# Minibinder variants against a Flavobacteriaceae 2'-5' RNA ligase family protein

The target was a 2'-5' RNA ligase family protein from Flavobacteriaceae, possibly a single domain of it. The site spanned several strands and loops, with helices bordering it. The binder had 66 residues, forming an N-terminal loop and two helices.

Target sequence: MPQNNSGQLYFIAIVPNDELEEKIRNIKLDIKRNYDSSKALKLPAHITLQIPFRLNEEKEEVLVRILQKIAEKENISKVHLSGYGKFSNHTIFINVINPEPVNSMHHKIQEALKANFILGEMEKTSNFHPHITVATRDLKKQNFFKAWAQFKMRKFEATFSAEKFILFRHNGKNWEVLEEFILANPKQYQ

Starting binder: RRRRLSDFQQRALDEFYDASERRFRQFKKAADNNGSNDDAKDALYEFDDSIPDEADDFFDDLEERQ

Folding the sequences together gives this model.
Amino acid sequence: MPQNNSGQLYFIAIVPNDELEEKIRNIKLDIKRNYDSSKALKLPAHITLQIPFRLNEEKEEVLVRILQKIAEKENISKVHLSGYGKFSNHTIFINVINPEPVNSMHHKIQEALKANFILGEMEKTSNFHPHITVATRDLKKQNFFKAWAQFKMRKFEATFSAEKFILFRHNGKNWEVLEEFILANPKQYQ
Amino acid sequence: RRRRLSDFQQRALDEFYDASERRFRQFKKAADNNGSNDDAKDALYEFDDSIPDEADDFFDDLEERQ
């Protein structure tokens, strides 16, 4: 199947507040010190809403407009983090235990992207599991088992307000914030 | 004034993306063949989770070849 998605490179995520970000960064630093895995430090803590996708730069204004319309109709919600999970081979993450508001944002974003753009197969997610990664692909197998043995019973509890989602664009060196999309405040009549 | 990928970077990214798409299809096929196998499903989640990192590594490598 021909590649129809050349162009610039984007992804979309929610980020915690600065205090919680620093707390999670300290967990990532602990993993670096004890298990020699540091790639999760390259990005700030985030919950991915849309995995990376490509669009021609001419479509960027349309993309921003679509995301703004979604944000205007989404309410600010609490995200509750509790404990740790893993994916099979090298990934350890913090659990999102009330995933429904995050699932809703993911679903609306995916539907809008599919309705307005041509996405490749790996850009279209059919299953979604919100999480915040603290160890990733440079966690070697022996250290993964050691780390998970410790983290599976380790306590972590935090709550933050998801007040925006962020569109990132890669600039050839790092992921930059392109736009922030402020969600609707259900108490705006106060 | 935020920088966009140059034409050269976009063409180089095409090759990375094509290779990533091939790896995705392998993971997807494994997950589909093992329907309710949590490990196969986890491997696909793990693939998706790695792409922002892999893109960074790709551009780091590309810059070093200049």

All structures were modelled, and every statement about binding is a prediction drawn from the modelled interface, not a measurement. Each variant was built on and compared with the best design so far, called the template. Replacements were always in the binder.

## Y to Q at position 45

This replacement was predicted to be harmless. In the second helix, Y45 had rested against target F87, N127 and H129, while glutamine reached only F87. The ring's extra contacts apparently contributed little, and the template stayed unchanged.

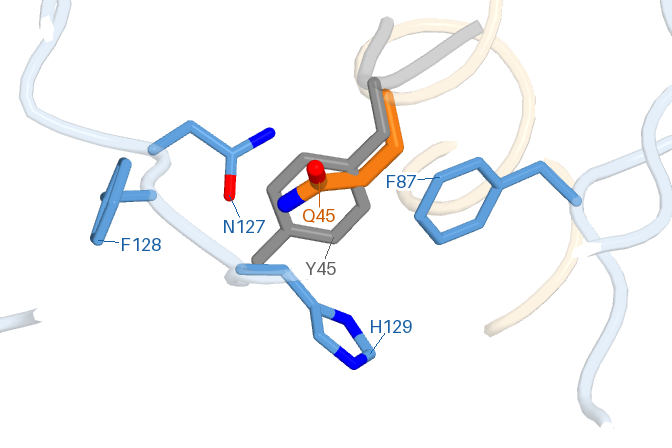
Y to Q at position 45 near target F87, N127, F128 and H129, with the old side chain gray, the new one orange and target residues blue. These views use one predicted model apiece and draw its polar contacts as dashes; the text counts only contacts that most of the models share.

## P to V at position 52, D to W at 57, F to L at 59

The variant was predicted to bind far more weakly and was dropped. Binder D57 had formed salt bridges with target K39, K42 and R137, whereas uncharged tryptophan merely leaned against K39 and T136. Valine kept proline's contacts and added target F11, and leucine kept phenylalanine's. Lost charge pairing was the likeliest cause, though it was not isolated.

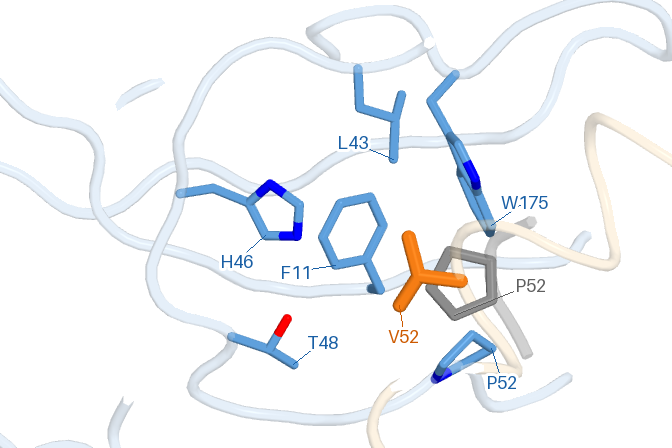
P to V at position 52, with target F11, L43, H46, T48, P52 and W175.

## L to H at position 5, D to A at 42, D to Q at 57

Predicted affinity was much lower, and the template was retained. In the binder's loop, histidine lost leucine's hold on target Q8 and N171. Alanine could not make aspartate's hydrogen bond to the target S88 backbone. Glutamine traded the salt bridges at 57 for a hydrogen bond to target K39. Any of these losses could have contributed.

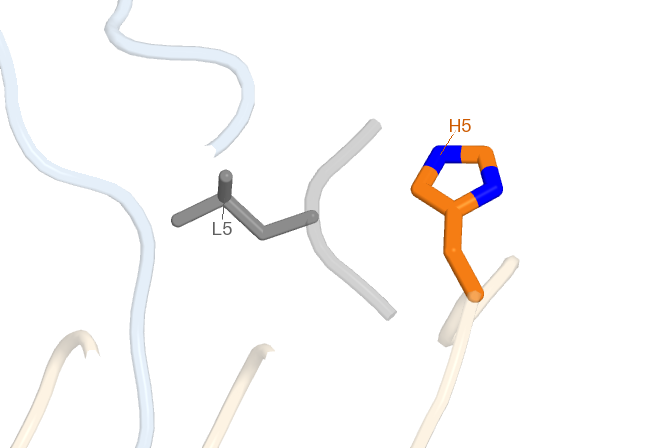
L to H at position 5, with the old binder overlaid on the new pose and no target residue near enough to draw.

## R to L at position 4, F to W at 47, F to L at 59

Together these were predicted to be very damaging, and none was kept. Binder R4 had paired with target E60; leucine, lacking a charge, lay against target R169 and N171 instead. Tryptophan only grazed target M122, which phenylalanine had contacted firmly. Position 59 kept its partners, making the other replacements the stronger suspects.

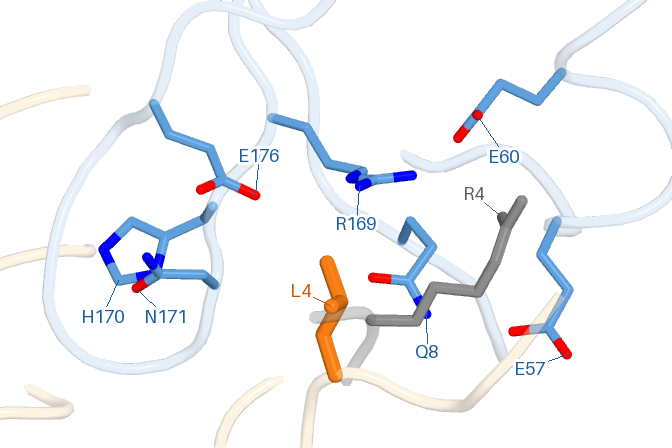
R to L at position 4, with target Q8, E57, E60, R169, H170, N171 and E176.

## L to A at position 13

Predicted binding was weaker, so leucine stayed. From the first helix it had nestled against target L9 and R54, while alanine scarcely reached L9. The backbone hydrogen bond from binder Q10 to target R54 also vanished. A methyl group was probably too small to fill this spot.

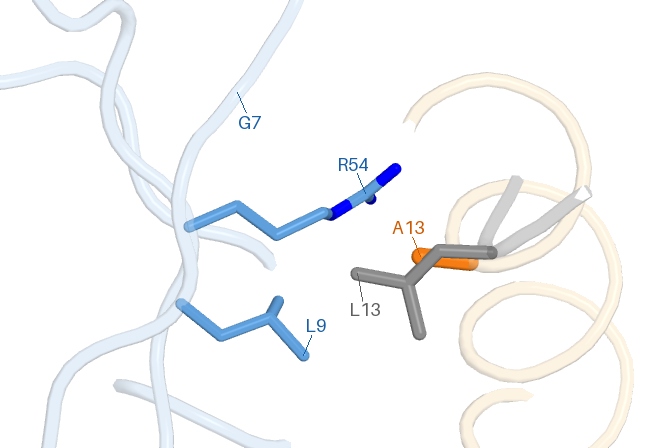
L to A at position 13, with target G7, L9 and R54.

## R to L at position 3, F to Y at 24, D to G at 53

The combination was predicted to be tolerated, without displacing the template. Position 3 bonded to target R169 through its backbone, which leucine could do equally well. Tyrosine met target E121 and M122 just as phenylalanine had, and position 53 was marginal to the interface before and after.

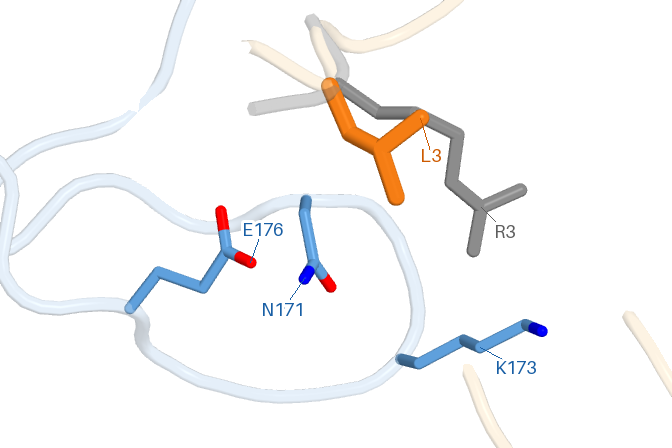
R to L at position 3, with target N171, K173 and E176.

## Y to F at position 17, E to N at 46, A to S at 55

This variant was predicted to bind far more weakly and was discarded; its placement was too uncertain to read new contacts. Phenylalanine lacked the hydroxyl with which binder Y17 had bonded to target E123 and the target P52 backbone. Asparagine was shorter than binder E46, which had hydrogen-bonded along target N89, H90 and T91. Binder A55 had been peripheral, so the other losses seemed more important.

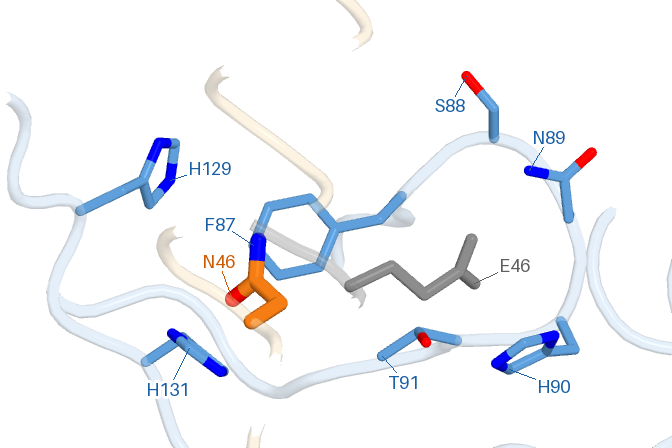
E to N at position 46, overlaid on the earlier design's pose, with target F87, S88, N89, H90, T91, H129 and H131.

## D to N at position 49

Predicted affinity was lower, and aspartate was retained. Asparagine preserved the hydrogen bonds to target H131 and T133 and added T136. Nearby, however, binder E46 lost its bonds to the target H90 and T91 backbone. That disturbance, or the missing negative charge, may have outweighed the gain.

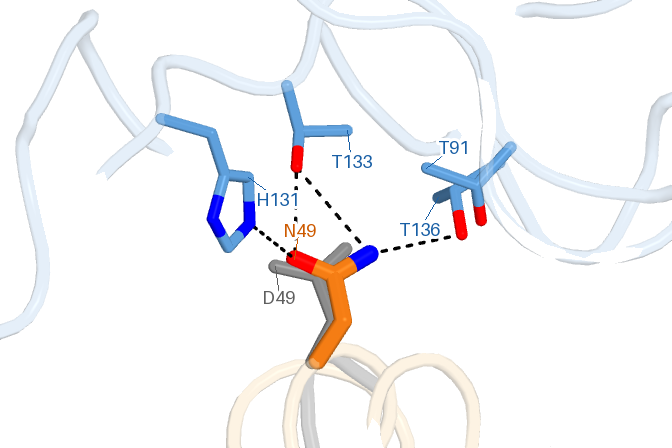
D to N at position 49, with target T91, H131, T133 and T136.

## R to Y at position 4, E to I at 46, D to Y at 49

The set was predicted to be harmful and was not adopted. Tyrosine at 4 gave up the salt bridge to target E60. Isoleucine touched target F87 and H90 but offered none of glutamate's hydrogen bonds. Tyrosine at 49 exchanged its bonds to target H131 and T133 for broader packing and a bond to the H129 backbone. Added bulk seemed a poor substitute for these polar contacts.

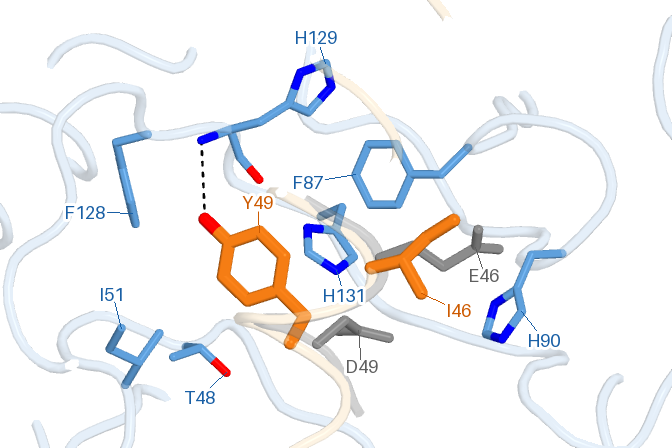
E to I at position 46 and D to Y at 49, with target T48, I51, F87, H90, F128, H129 and H131.

## R to K at position 3, Y to S at 17, F to Y at 47

Predicted binding was far weaker, with no reliable docking arrangement, and the template stood. Lysine conserved the charge at 3, and tyrosine added a hydroxyl beside target M122. Serine removed the ring that had covered target R54, M122 and E123, a plausible but unproven cause.

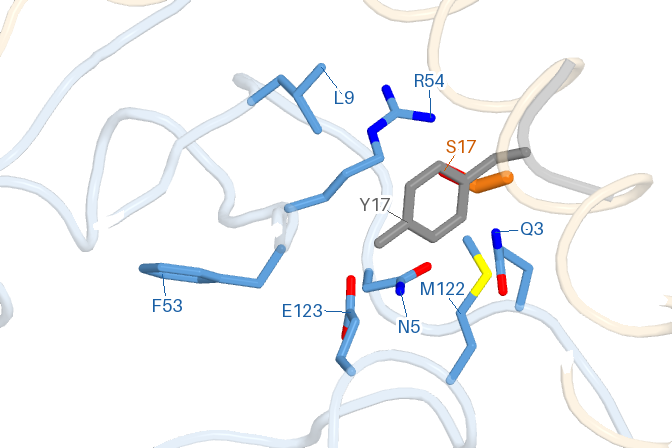
Y to S at position 17, overlaid on the earlier design's pose, with target Q3, N5, L9, F53, R54, M122 and E123.

## Y to W at position 17

The variant was predicted to bind more tightly and became the template. Tryptophan kept contact with target R54 and M122 and still hydrogen-bonded to E123. It gave up tyrosine's bond to the target P52 backbone but spread across that proline and target L9. The larger ring probably covered more of this greasy patch while still supplying a hydrogen-bond donor.

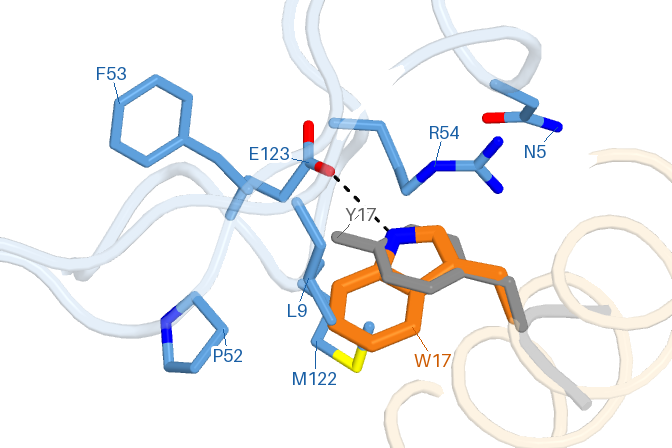
Y to W at position 17, with target N5, L9, P52, F53, R54, M122 and E123.

## R to S at position 1

Predicted affinity was essentially unchanged, so the replacement was not kept. The terminal arginine had no lasting partner, and serine only brushed target E176, leaving little to gain or lose.

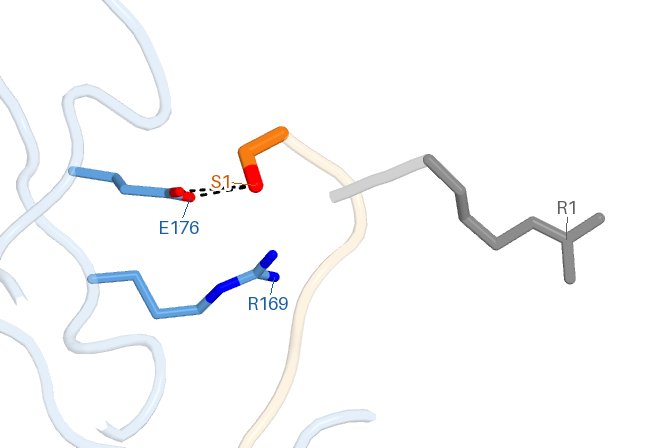
R to S at position 1, with the old binder overlaid on the new pose, near target R169 and E176.

## Y to F at position 45

Removing the hydroxyl was predicted to be harmless, and the template kept tyrosine. Phenylalanine still lay against target F87, N127 and H129 and also met F128. The hydroxyl had made no hydrogen bond to the target, which may explain why it was dispensable.

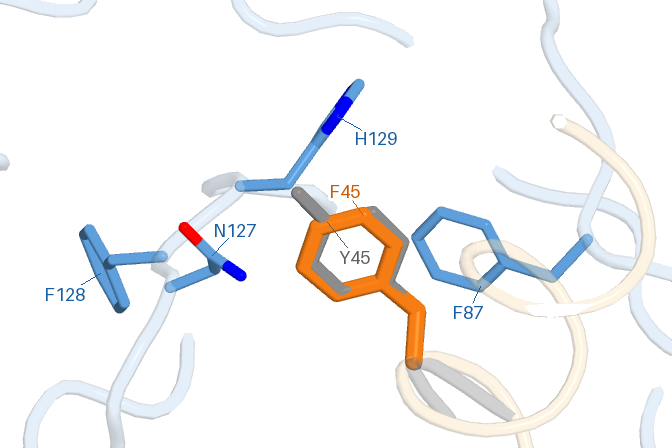
Y to F at position 45, with target F87, N127, F128 and H129.

## L to Y at position 5, E to T at 46, D to N at 60

This variant was predicted to bind more weakly and was set aside. Tyrosine gained hydrogen bonds to the backbone of target L9 and H170. The short threonine, however, lost glutamate's bonds to target H90 and T91, and asparagine gave up the salt bridge to target K42. Binder R4 also parted from target E60. These losses presumably dominated.

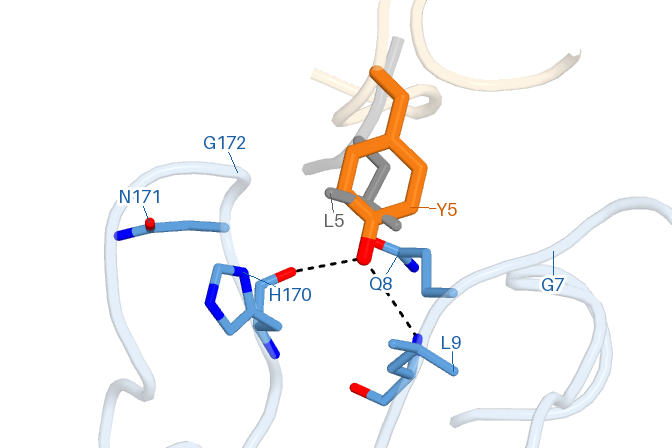
L to Y at position 5, with target G7, Q8, L9, H170, N171 and G172.

## F to W at position 24, D to Q at 48, D to G at 53

Predicted binding was stronger, and all three entered the template. Tryptophan extended the contact with target E121 and M122 to T125. Glutamine, longer than aspartate, still touched target I51 and now hydrogen-bonded to T125 and the N127 backbone. Binder K28 and L44 also engaged target N127, while position 53 lost a backbone bond to target R137. The wider grip on the T125 loop probably helped, though no replacement could be credited alone.

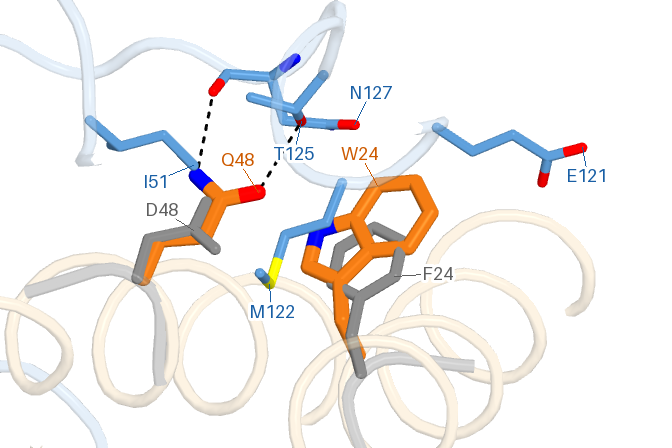
F to W at position 24 and D to Q at 48, with target I51, E121, M122, T125 and N127.

## Y to F at position 45, on the updated template

Predicted affinity again stayed about level, and tyrosine remained. Both rings contacted target F87, N127, F128 and H129, so the hydroxyl still seemed unnecessary.

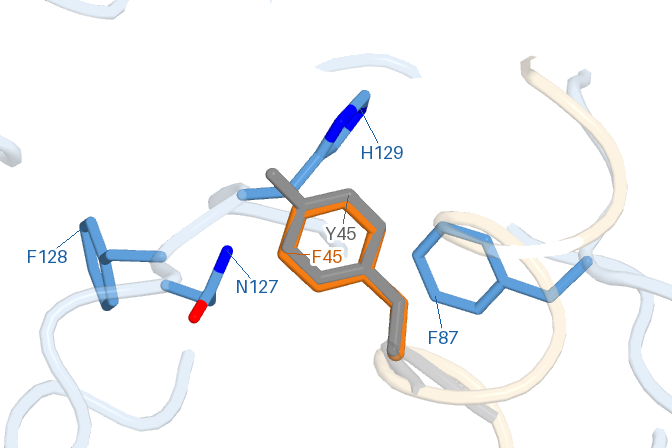
Y to F at position 45, with target F87, N127, F128 and H129.

## Q to R at position 10

Arginine was predicted to be tolerated but was not carried forward. It stayed against target G7 while losing the hydrogen bonds that position 10 had made to the G7 backbone and to R54. The contacts did not reveal why this cost so little.

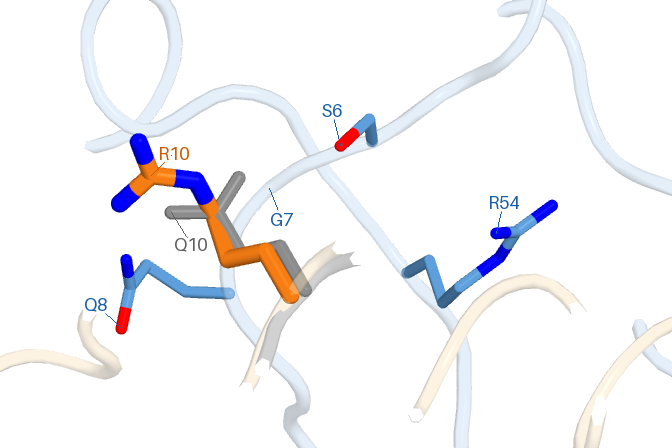
Q to R at position 10, with target S6, G7, Q8 and R54.

## L to W at position 13, D to E at 14, F to Y at 59

The replacements were jointly predicted to be damaging, and the template was kept. Tryptophan touched target L9 but lost R54. Glutamate preserved the salt bridge to R54, and tyrosine stayed against target H170 and G172. Binder R4 lost its contacts with target Q8, E57 and E60, so the bulky ring at 13 may have displaced the N-terminal loop.

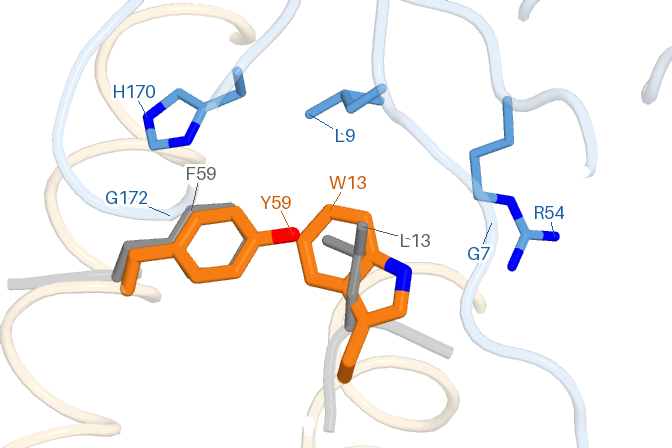
L to W at position 13 and F to Y at 59, with target G7, L9, R54, H170 and G172.

## The final design

The best design carried Y to W at position 17, F to W at 24, D to Q at 48 and D to G at 53. It was predicted to bind far more tightly than the starting binder, with a confidently modelled interface.

Final binder: RRRRLSDFQQRALDEFWDASERRWRQFKKAADNNGSNDDAKDALYEFQDSIPGEADDFFDDLEERQ

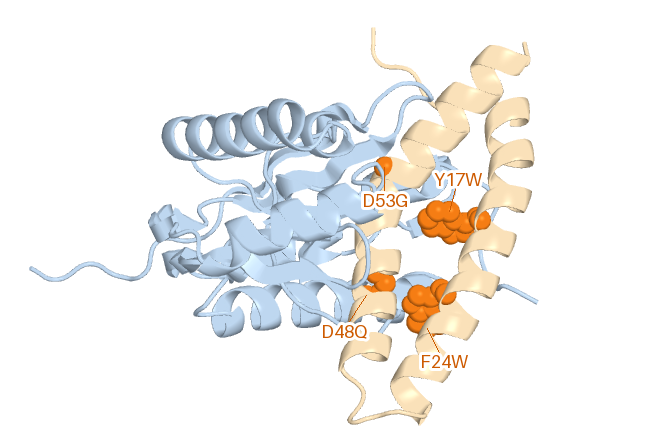
The final complex, with the target pale blue, the binder pale orange and the replaced side chains as orange spheres.

## What the predictions favored at this target

On the first helix, the predictions favored leucine at 13 against target L9 and R54, and tryptophan at 17, covering target L9, P52 and M122 while bonding to E123. Binder W24 and Q48, introduced together with G53, suited the target surface around T125 and N127.

Elsewhere they favored charged and hydrogen-bonding side chains: binder E46 along target N89 to T91, D49 at target H131 and T133, D57 and D60 facing the target's basic K39, K42 and R137, and R4 near target E60. Of these, only D49 was tested alone.

Binder positions 1 and 10 tolerated the replacements tried, as did 45, which needed neither its ring nor its hydroxyl. The predictions argued against shrinking L13, removing the hydrogen-bonding ring at 17, or neutralizing those charged residues, even in exchange for extra packing.